Researcher: The target is a RusA family crossover junction endodeoxyribonuclease from Bacillota: MIKMVLDIPPSVNHCYVNIAGQRKGRKLTEAAKNWKLLAGYEANQAKRKQGWIYPDKDEKIVLLLWAFWPDRRPRDMNNCHKLLPDALENVLFENDKNVLVRDMDFSFDAKRPRLEIVVARKDEVDVNETQY

The starting nanobody, numbered sequentially along its chain, is: DVQLVESGGGLVQPGGSLRLSCAASGFTSNNYTMGWFRQAPGKEREFIGGIYLSGGVAYYAVSVKGRFTISRDNSKNTLYLQMNSLRPEDTAVYYCAALRGIAIDSREEYDYWGQGTLVTVSS

In silico complex, binder last:
Amino acid sequence: MIKMVLDIPPSVNHCYVNIAGQRKGRKLTEAAKNWKLLAGYEANQAKRKQGWIYPDKDEKIVLLLWAFWPDRRPRDMNNCHKLLPDALENVLFENDKNVLVRDMDFSFDAKRPRLEIVVARKDEVDVNETQY
Amino acid sequence: DVQLVESGGGLVQPGGSLRLSCAASGFTSNNYTMGWFRQAPGKEREFIGGIYLSGGVAYYAVSVKGRFTISRDNSKNTLYLQMNSLRPEDTAVYYCAALRGIAIDSREEYDYWGQGTLVTVSS
């Protein structure tokens, strides 16, 4: 398993824009592209420092997420569910379709807003439903 | 005042089972990552498994995966370690520990420790 810390990703409204002159199709904003590049860089550094073993193509990967929002305005962690697996593809795993994202909790930190992330194989973790 | 108190250690035969408890007081255990460590005589204290803060997800060291199960009862503020298929090499002092963070397997990141409970696996 590996651990890393990322900046909060851009909100859904700031991740994608419509392609001019097309009825369908969207592209990433510059903010989302930059966030993905930084996330990929941090993942590669964590891989090297923490000894990540690249999974087989059929292995399931779990992303455990804790968000630290900069303020108390309503926010949705769902933005992370596409952008983060995309950023990690070909760095930590080959296929983001075998990636399970689990939102663990959120809290607030105005001085250091961030996303704390654990990346693990699904068979390394166990979901305990007795948590109250 | 933060306290962690392990219980349930004892003598058990190879292939047997044992359940350890860690009663937490002075903090809400769900706000902490909780870990189980063990130390055999003359060896370093090693991580065997833990449960992350919030979310109910446990993580295990390879040496115990499939044999040991970790759970937390938030209504009792208690962490459990169910040990099955015990082997002589599982003989150690078992420690409960708490961390405010996600570095679940990093011994040096844990702020609070129990005093330990001895488990002996012998015929």
């Amino acid at each position: 398993m590996i651990k890393m810390v990322l900046d909060i990703p851009p909100s859904v409204n700031h991740c994608y824009v419509n392609i001019a002159g097309q009825r369908k199709g969207r592209k990433l904003t510059e903010a989302a592209k930059n966030w993905k590049l930084l996330a990929g860089y941090e993942a590669n550094q964590a891989k090297r420092k923490q000894g990540w073993i690249y999974p087989d193509k059929d292995e399931k990967i779990v992303l455990l997420l804790w968000a630290f929002w900069p303020d108390r305005r309503p926010r949705d962690m769902n933005n992370c569910h596409k952008l983060l697996p995309d950023a990690l593809e070909n760095v930590l795993f080959e296929n983001d379709k075998n990636v399970l994202v689990r939102d663990m909790d959120f809290s607030f930190d105005a001085k250091r807003p961030r996303l704390e992330i654990v990346v693990a194989r699904k068979d390394e973790v166990d979901v305990n439903e007795t948590q109250y | 005042d933060v306290q962690l108190v392990e219980s349930g250690g004892g003598l058990v035969q190879p292939g047997g089972s044992l359940r350890l408890s860690c009663a937490a007081s002075g903090f809400t255990s769900n706000n902490y990552t909780m870990g189980w460590f063990r130390q055999a005589p003359g060896k370093e204290r090693e991580f065997i498994g833990g449960i992350y803060l919030s979310g109910g997800v446990a993580y295990y060291a390879v040496s115990v995966k499939g044999r040991f199960t970790i759970s937390r009862d938030n209504s009792k503020n208690t962490l459990y370690l169910q040990m099955n298929s015990l082997r002589p090499e599982d003989t150690a002092v078992y420690y409960c520990a708490a961390l405010r963070g996600i570095a679940i397997d990093s011994r040096e990141e844990y702020d609070y420790w129990g005093q330990g409970t001895l488990v002996t696996v012998s015929s």

Modeller: All structures and outcomes here are a model's predictions, unverified by experiment.

Researcher: Does L53W/I102W/S106D give stronger predicted binding than the starting design?

Modeller: No, predicted binding weakens greatly, and the mutant has no reliable pose. Originally, binder L53 rests on target W66, and binder I102 fits among target K3, W66, E116 and V118. Two tryptophans may crowd this patch.

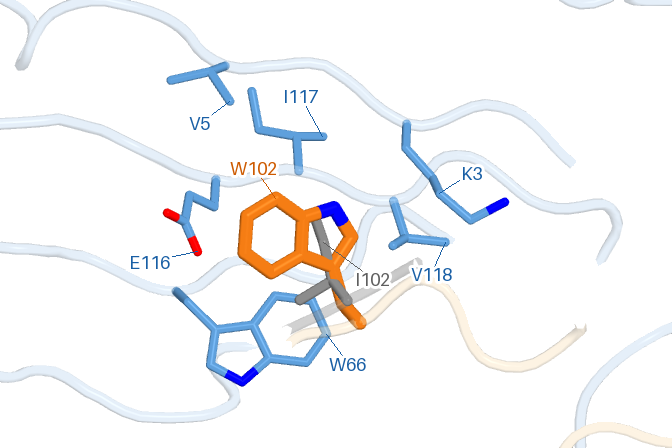
I102W beside target K3, W66, E116 and V118, with the old side chain gray, the new one orange and target residues blue. Only one of the repeated predictions is pictured each time, with dashes for its possible hydrogen bonds; the text goes by what most predictions agree on, which may be fewer bonds.

Researcher: Is Y52K/G55D/Y59H predicted to be the better binder?

Modeller: No, far worse, with no clear placement. Binder Y52 covers target L64, W66 and V118, a nonpolar surface that probably suits a charged lysine poorly. The other edits could disturb binder G55's backbone hydrogen bond to target R102 and binder Y59's contact with target M1 and E124.

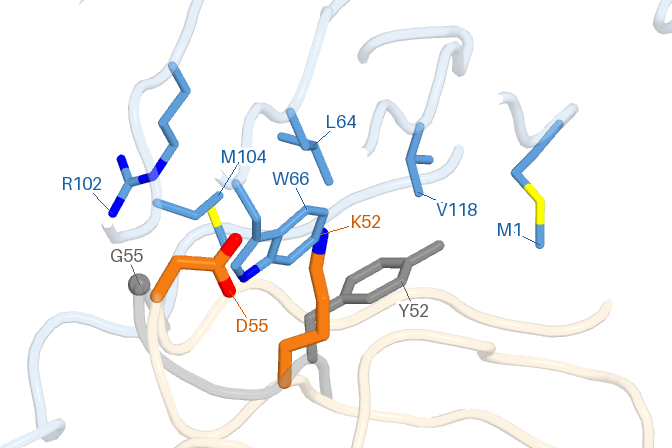
Y52K/G55D laid onto the earlier pose, near target L64, W66, R102 and V118.

Researcher: Could you say whether I51L/G56I/A58M/D105E is favourable?

Modeller: It is predicted to be very unfavourable, and its contacts are uncertain. Binder G56 and A58 pair their backbones with target loop residues N128 and D126, which bulkier side chains might hinder. Glutamate keeps binder D105's charge but may misalign its salt bridge to target K3.

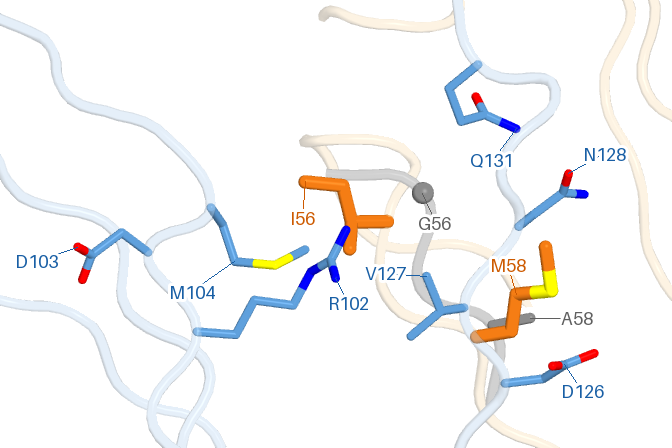
G56I/A58M laid onto the earlier pose, near target D126, V127 and N128.

Researcher: Does I51H/A103Y/D105Q strengthen binding?

Modeller: No, modelled binding is much weaker, without a dependable pose. Neutral glutamine cannot keep the salt bridge to target K3. Binder I51 and A103 only graze target N128 and K3, and rings might fit badly there.

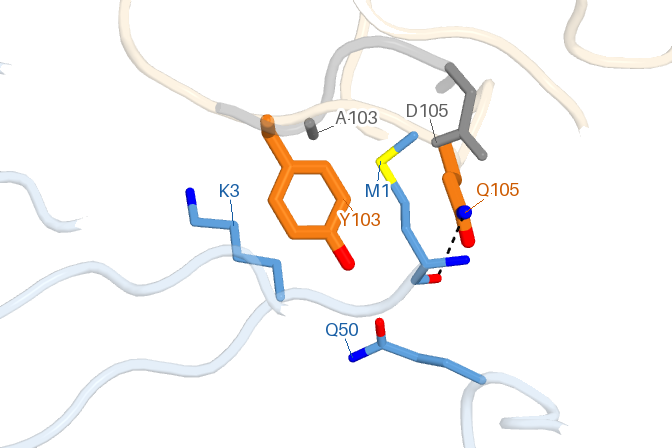
D105Q/A103Y with target M1, K3 and Q50.

Researcher: Is Y52G/G55I/I102F/A103L expected to bind better?

Modeller: No, it is expected to be far worse and cannot be placed reliably. It removes the binder ring covering target L64 and W66, stiffens the backbone that bonds to target R102, and adds bulk near target K3. Any of these could hurt.

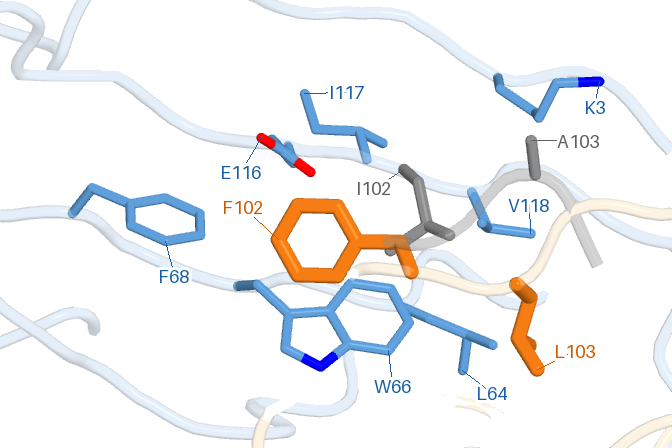
I102F/A103L laid onto the earlier pose, near target K3, W66 and E116.

Researcher: Is I51V/V57W/S106F a favourable change?

Modeller: No, it is predicted to be unfavourable, with an uncertain pose. Binder V57 nestles among target L64, R102, M104 and V125, where tryptophan may be too large. Binder I51 and S106 have little contact to lose.

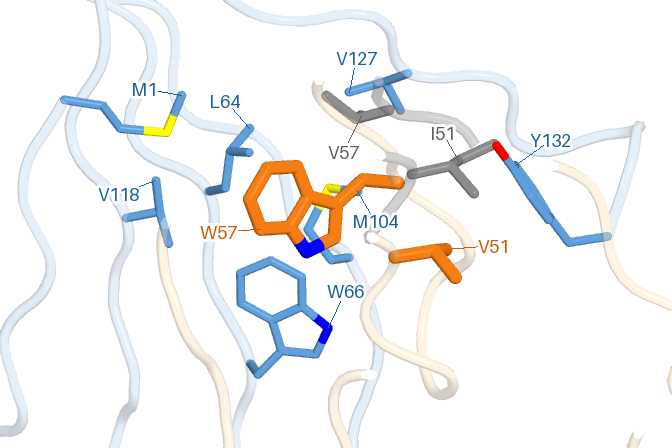
V57W/I51V with target L64, W66, M104 and V127.

Researcher: Does M34L/G56N/I104L bring stronger binding than the starting design?

Modeller: Yes, predicted binding is much stronger, making this the running best. In the binder's CDR3, I104 only brushes target M1, whereas L104 lies against target M1, I2, K3 and V118. Leucine branches farther from the backbone, which may help it reach this largely nonpolar patch.

Binder N56 loses glycine's backbone bond to target N128, and position 34 has no steady contact either way. The pose also shifts: binder Y52 trades target V118 for M104, binder L53 leaves target W66, binder S54 gains a hydrogen bond to that tryptophan, and binder Y59 reaches target V125. No single edit can take the credit.

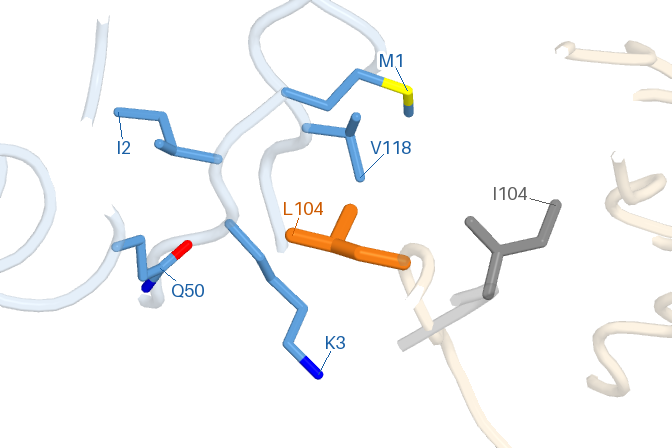
I104L with target M1, I2, K3 and V118.

Researcher: Is Y52M/V57M/A58Y/Y59H predicted to improve on that running best?

Modeller: No, it is predicted to be far worse. Binder Y52 spans target L64, W66 and M104, but methionine keeps only W66. Binder M57 extends from target M104 to L64 and V125, while binder H59 loses that valine. Binder Y58 retains the backbone bond to target D126, but binder G55's bond to target R102 disappears. Flexible methionines may be poor substitutes for a broad ring and a compact valine.

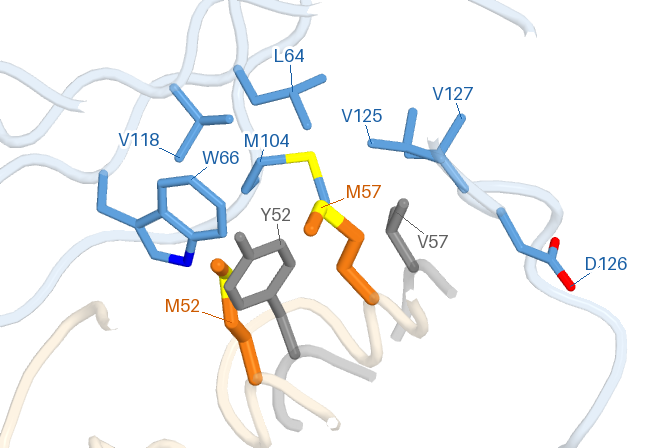
V57M/Y52M with target L64, W66, M104 and V125.

Researcher: Would Y52S/S54T/G55A be favourable?

Modeller: No, the prediction is strongly unfavourable, with no settled pose. Serine cannot cover the nonpolar surface beneath binder Y52. The added methyl groups might also strain the CDR2 segment where binder S54 and G55 bond to target W66 and R102.

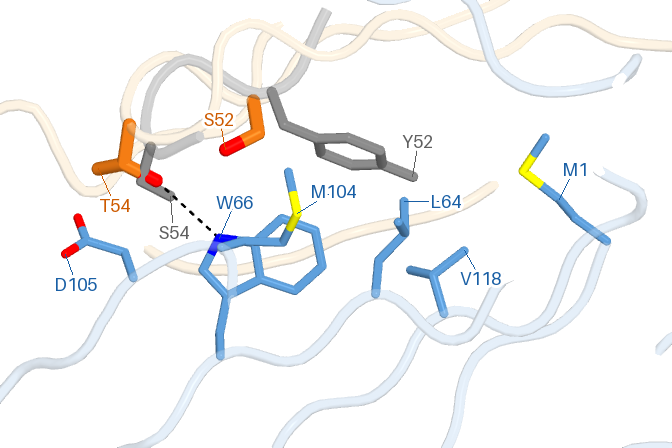
Y52S/S54T with target L64, W66, M104 and D105.

Researcher: Does V57P/I102L/L104F bind more strongly than the running best?

Modeller: No, computed binding falls sharply, leaving the new contacts unclear. Proline could distort CDR2 where binder V57 meets target M104. Binder I102 touches target K3, W66 and E116, with a backbone bond to that lysine, and reshaping it while enlarging binder L104 may spoil CDR3's fit.

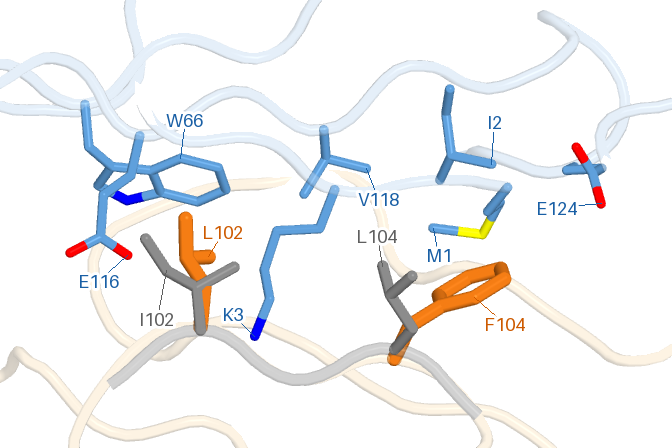
L104F/I102L laid onto the earlier pose, near target M1, K3, W66 and V118.

Researcher: Is A103P/L104S/Y110F predicted to be the better binder?

Modeller: No, much worse, and no convincing pose emerges. Small, polar serine probably forfeits binder L104's packing against the target's first residues, while proline constrains the neighbouring backbone. Binder Y110 has no steady target contact to lose.

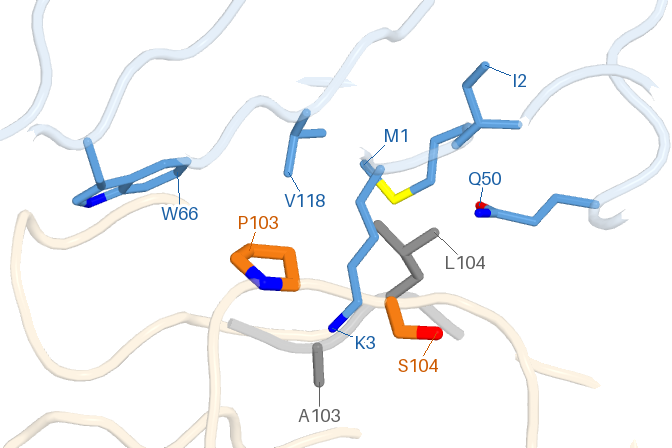
L104S/A103P with target M1, I2, K3 and V118.

Researcher: Could you say whether S54L/G55N/I102D helps?

Modeller: It is predicted to hurt greatly, and its placement is unresolved. Aspartate would put a negative charge near target E116 and remove binder I102's nonpolar contact with target W66. The CDR2 edits may also disrupt the hydrogen bonds to target W66 and R102.

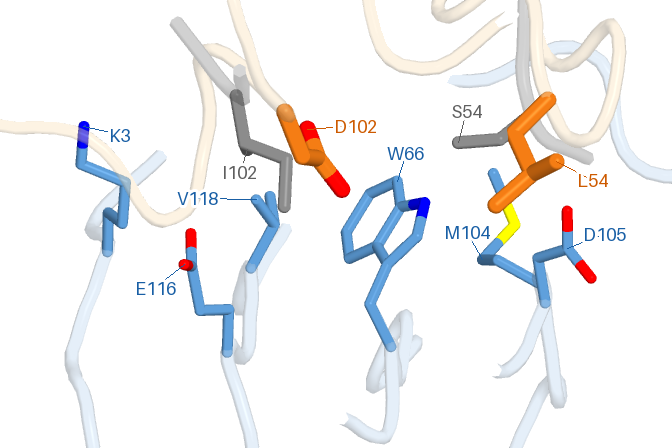
I102D/S54L laid onto the earlier pose, near target K3, W66, D105 and E116.

Researcher: Does N30G/N31R/L99A/D105T strengthen binding?

Modeller: Yes, predicted binding improves, and this becomes the running best. In CDR1, binder N31 only skims target F68, whereas arginine lies against that ring and forms a salt bridge with target E116. Its length and charge plausibly help, though it is not tried alone. Binder positions 30, 99 and 105 have no steady contact just before or after these edits. Binder S54 now hydrogen-bonds to target D105 instead of resting against it.

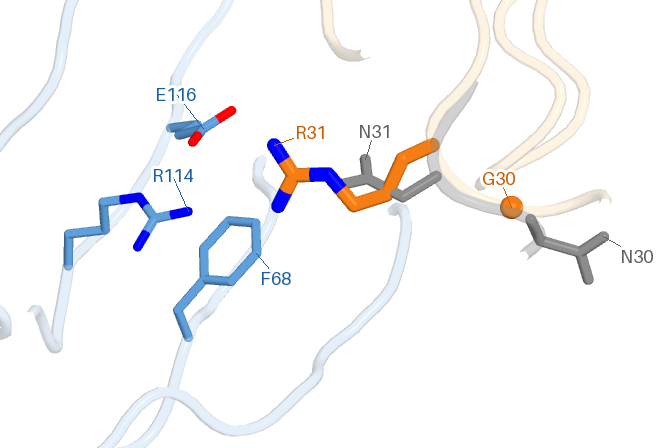
N31R/N30G with target F68, R114 and E116.

Researcher: Is S54G/Y59G expected to bind better?

Modeller: No, it is expected to be far worse, without a trustworthy pose. The edits remove binder S54's hydroxyl, the partner of target D105, and binder Y59's ring, which covers target M1 and V125. Two extra glycines may also loosen CDR2.

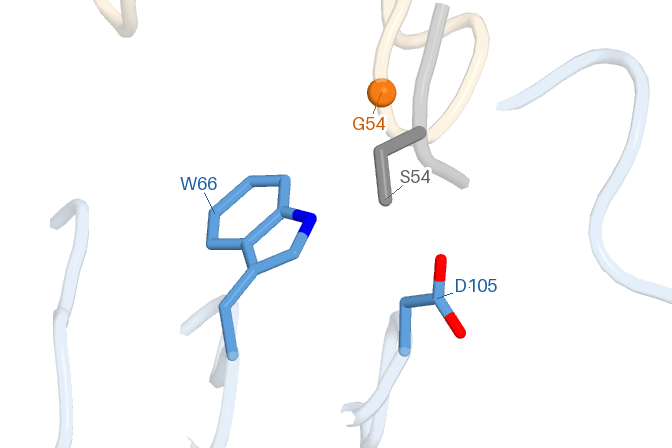
S54G with target W66 and D105.

Researcher: Is Y52L/V57L/L104F a favourable change?

Modeller: No, it is predicted to be highly unfavourable, and no firm pose results. The new side chains are all nonpolar, so shape probably matters too. The leucines may fit poorly around target L64, W66 and M104, and phenylalanine may crowd target M1 and V118.

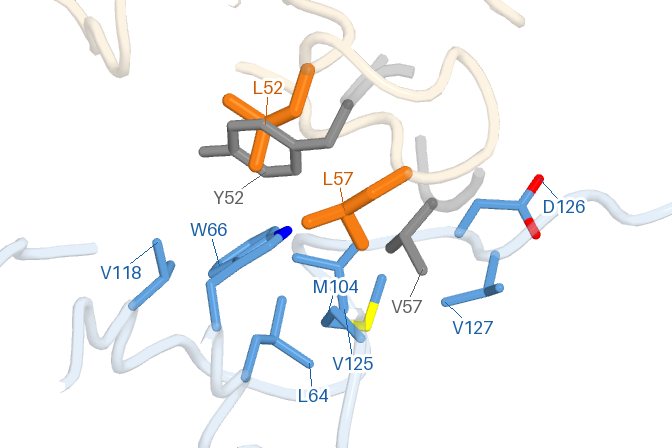
V57L/Y52L with target L64, W66, M104 and V125.

Researcher: Does Y52R/S54T/N56Y bring stronger binding?

Modeller: No, modelled binding weakens greatly. Binder R52 keeps target W66 and forms a salt bridge with target E116, but abandons target L64 and M104. Binder T54 preserves serine's hydrogen bonds, and binder Y56 reaches target Q131. As the pose shifts, binder R31 gains bonds to target D109 and the F108 backbone, while binder G55 loses target R102. The new polar contacts apparently cannot repay those losses.

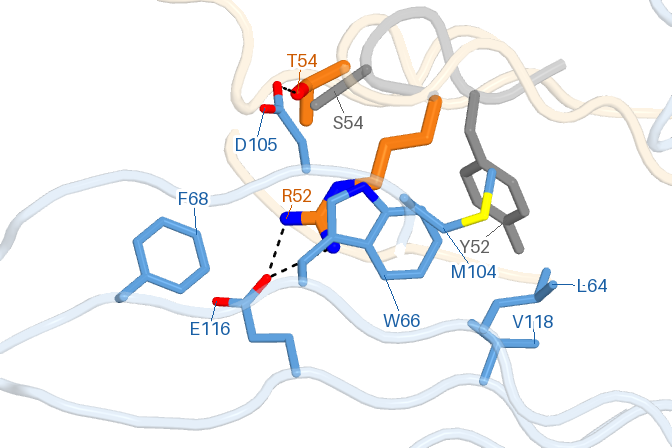
Y52R/S54T with target L64, W66, M104, D105 and E116.

Researcher: Is G30N/A103G/T105D/Y110F predicted to be the better binder?

Modeller: No, it is predicted to be comparable, so the running best stays. Binder N30 adds a hydrogen bond to target D105, binder G103 loses a faint touch on target K3, and binder positions 105 and 110 still lack steady contacts. The new bond may simply replace one with water.

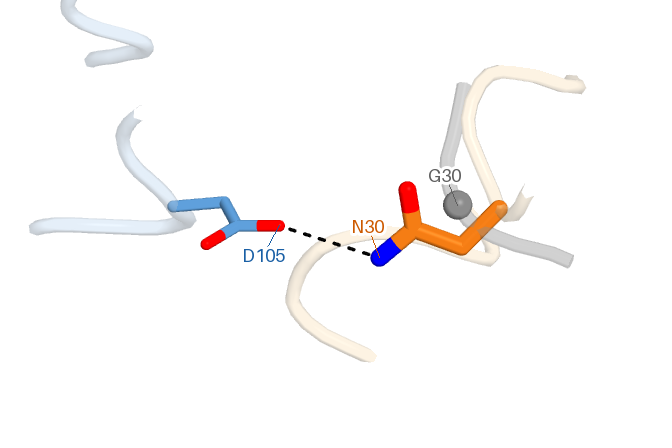
G30N with target D105.

Researcher: Could you say whether R31F/Y110F is favourable?

Modeller: Yes, it is predicted to be favourable, and both edits are kept. Binder F31 gives up arginine's salt bridge to target E116 but spreads across target W66, F68, D105, F106 and S107. A flat ring plausibly suits these aromatic-rich strands. Binder S54 adds packing against target D105, while binder E109 loses a salt bridge to target K3. Binder F110 makes no steady contact, so R31F is the likelier contributor, although no mutant isolates it.

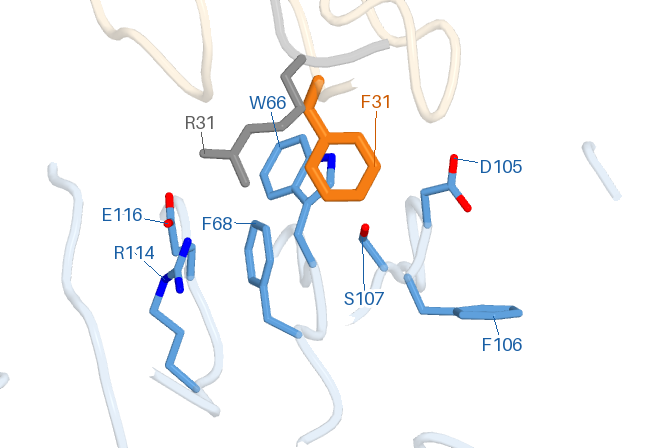
R31F with target W66, F68, D105, F106 and S107.

Researcher: Which design is best overall?

Modeller: The one carrying N30G/N31F/M34L/G56N/L99A/I104L/D105T/Y110F, predicted to bind far better than the start, with a confidently modelled interface: DVQLVESGGGLVQPGGSLRLSCAASGFTSGFYTLGWFRQAPGKEREFIGGIYLSGNVAYYAVSVKGRFTISRDNSKNTLYLQMNSLRPEDTAVYYCAAARGIALTSREEFDYWGQGTLVTVSS

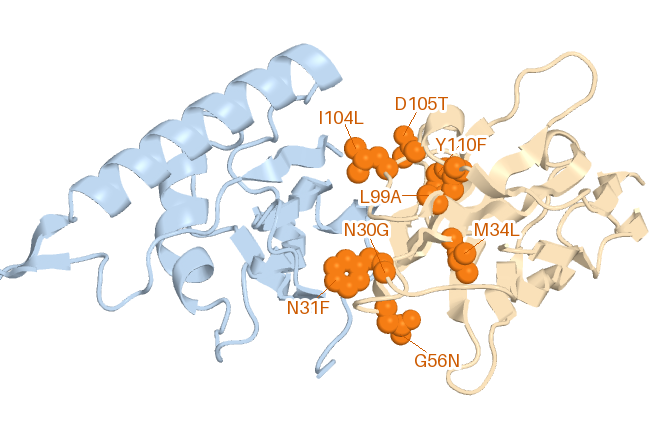
The whole final complex, with the target pale blue, the binder pale orange and side chains that differ from the start as orange spheres.

Researcher: What does this target want from a binder?

Modeller: The predictions favour well-shaped nonpolar cover for its strands. That means aromatic rings at binder 31, over target W66 and F68, and at binder 52, over target L64, W66 and M104. In CDR3, they favour isoleucine at 102 against target W66 and E116, and leucine at 104 against target M1, I2, K3 and V118.

In CDR2, they favour small S54 and G55 for hydrogen bonds to target W66, D105 and R102, compact V57 on target M104, and aromatic Y59 on target M1 and V125. Binder A58 and Y60 add backbone pairing with target D126 and E124.

Because the edits come in groups, the warnings are tentative: avoid replacing binder Y52, enlarging binder G55 or V57, putting a ring or charge at binder 102, or exchanging binder L104 for serine or phenylalanine. Here, the predictions tend to reward close-fitting packing more reliably than extra polar bonds.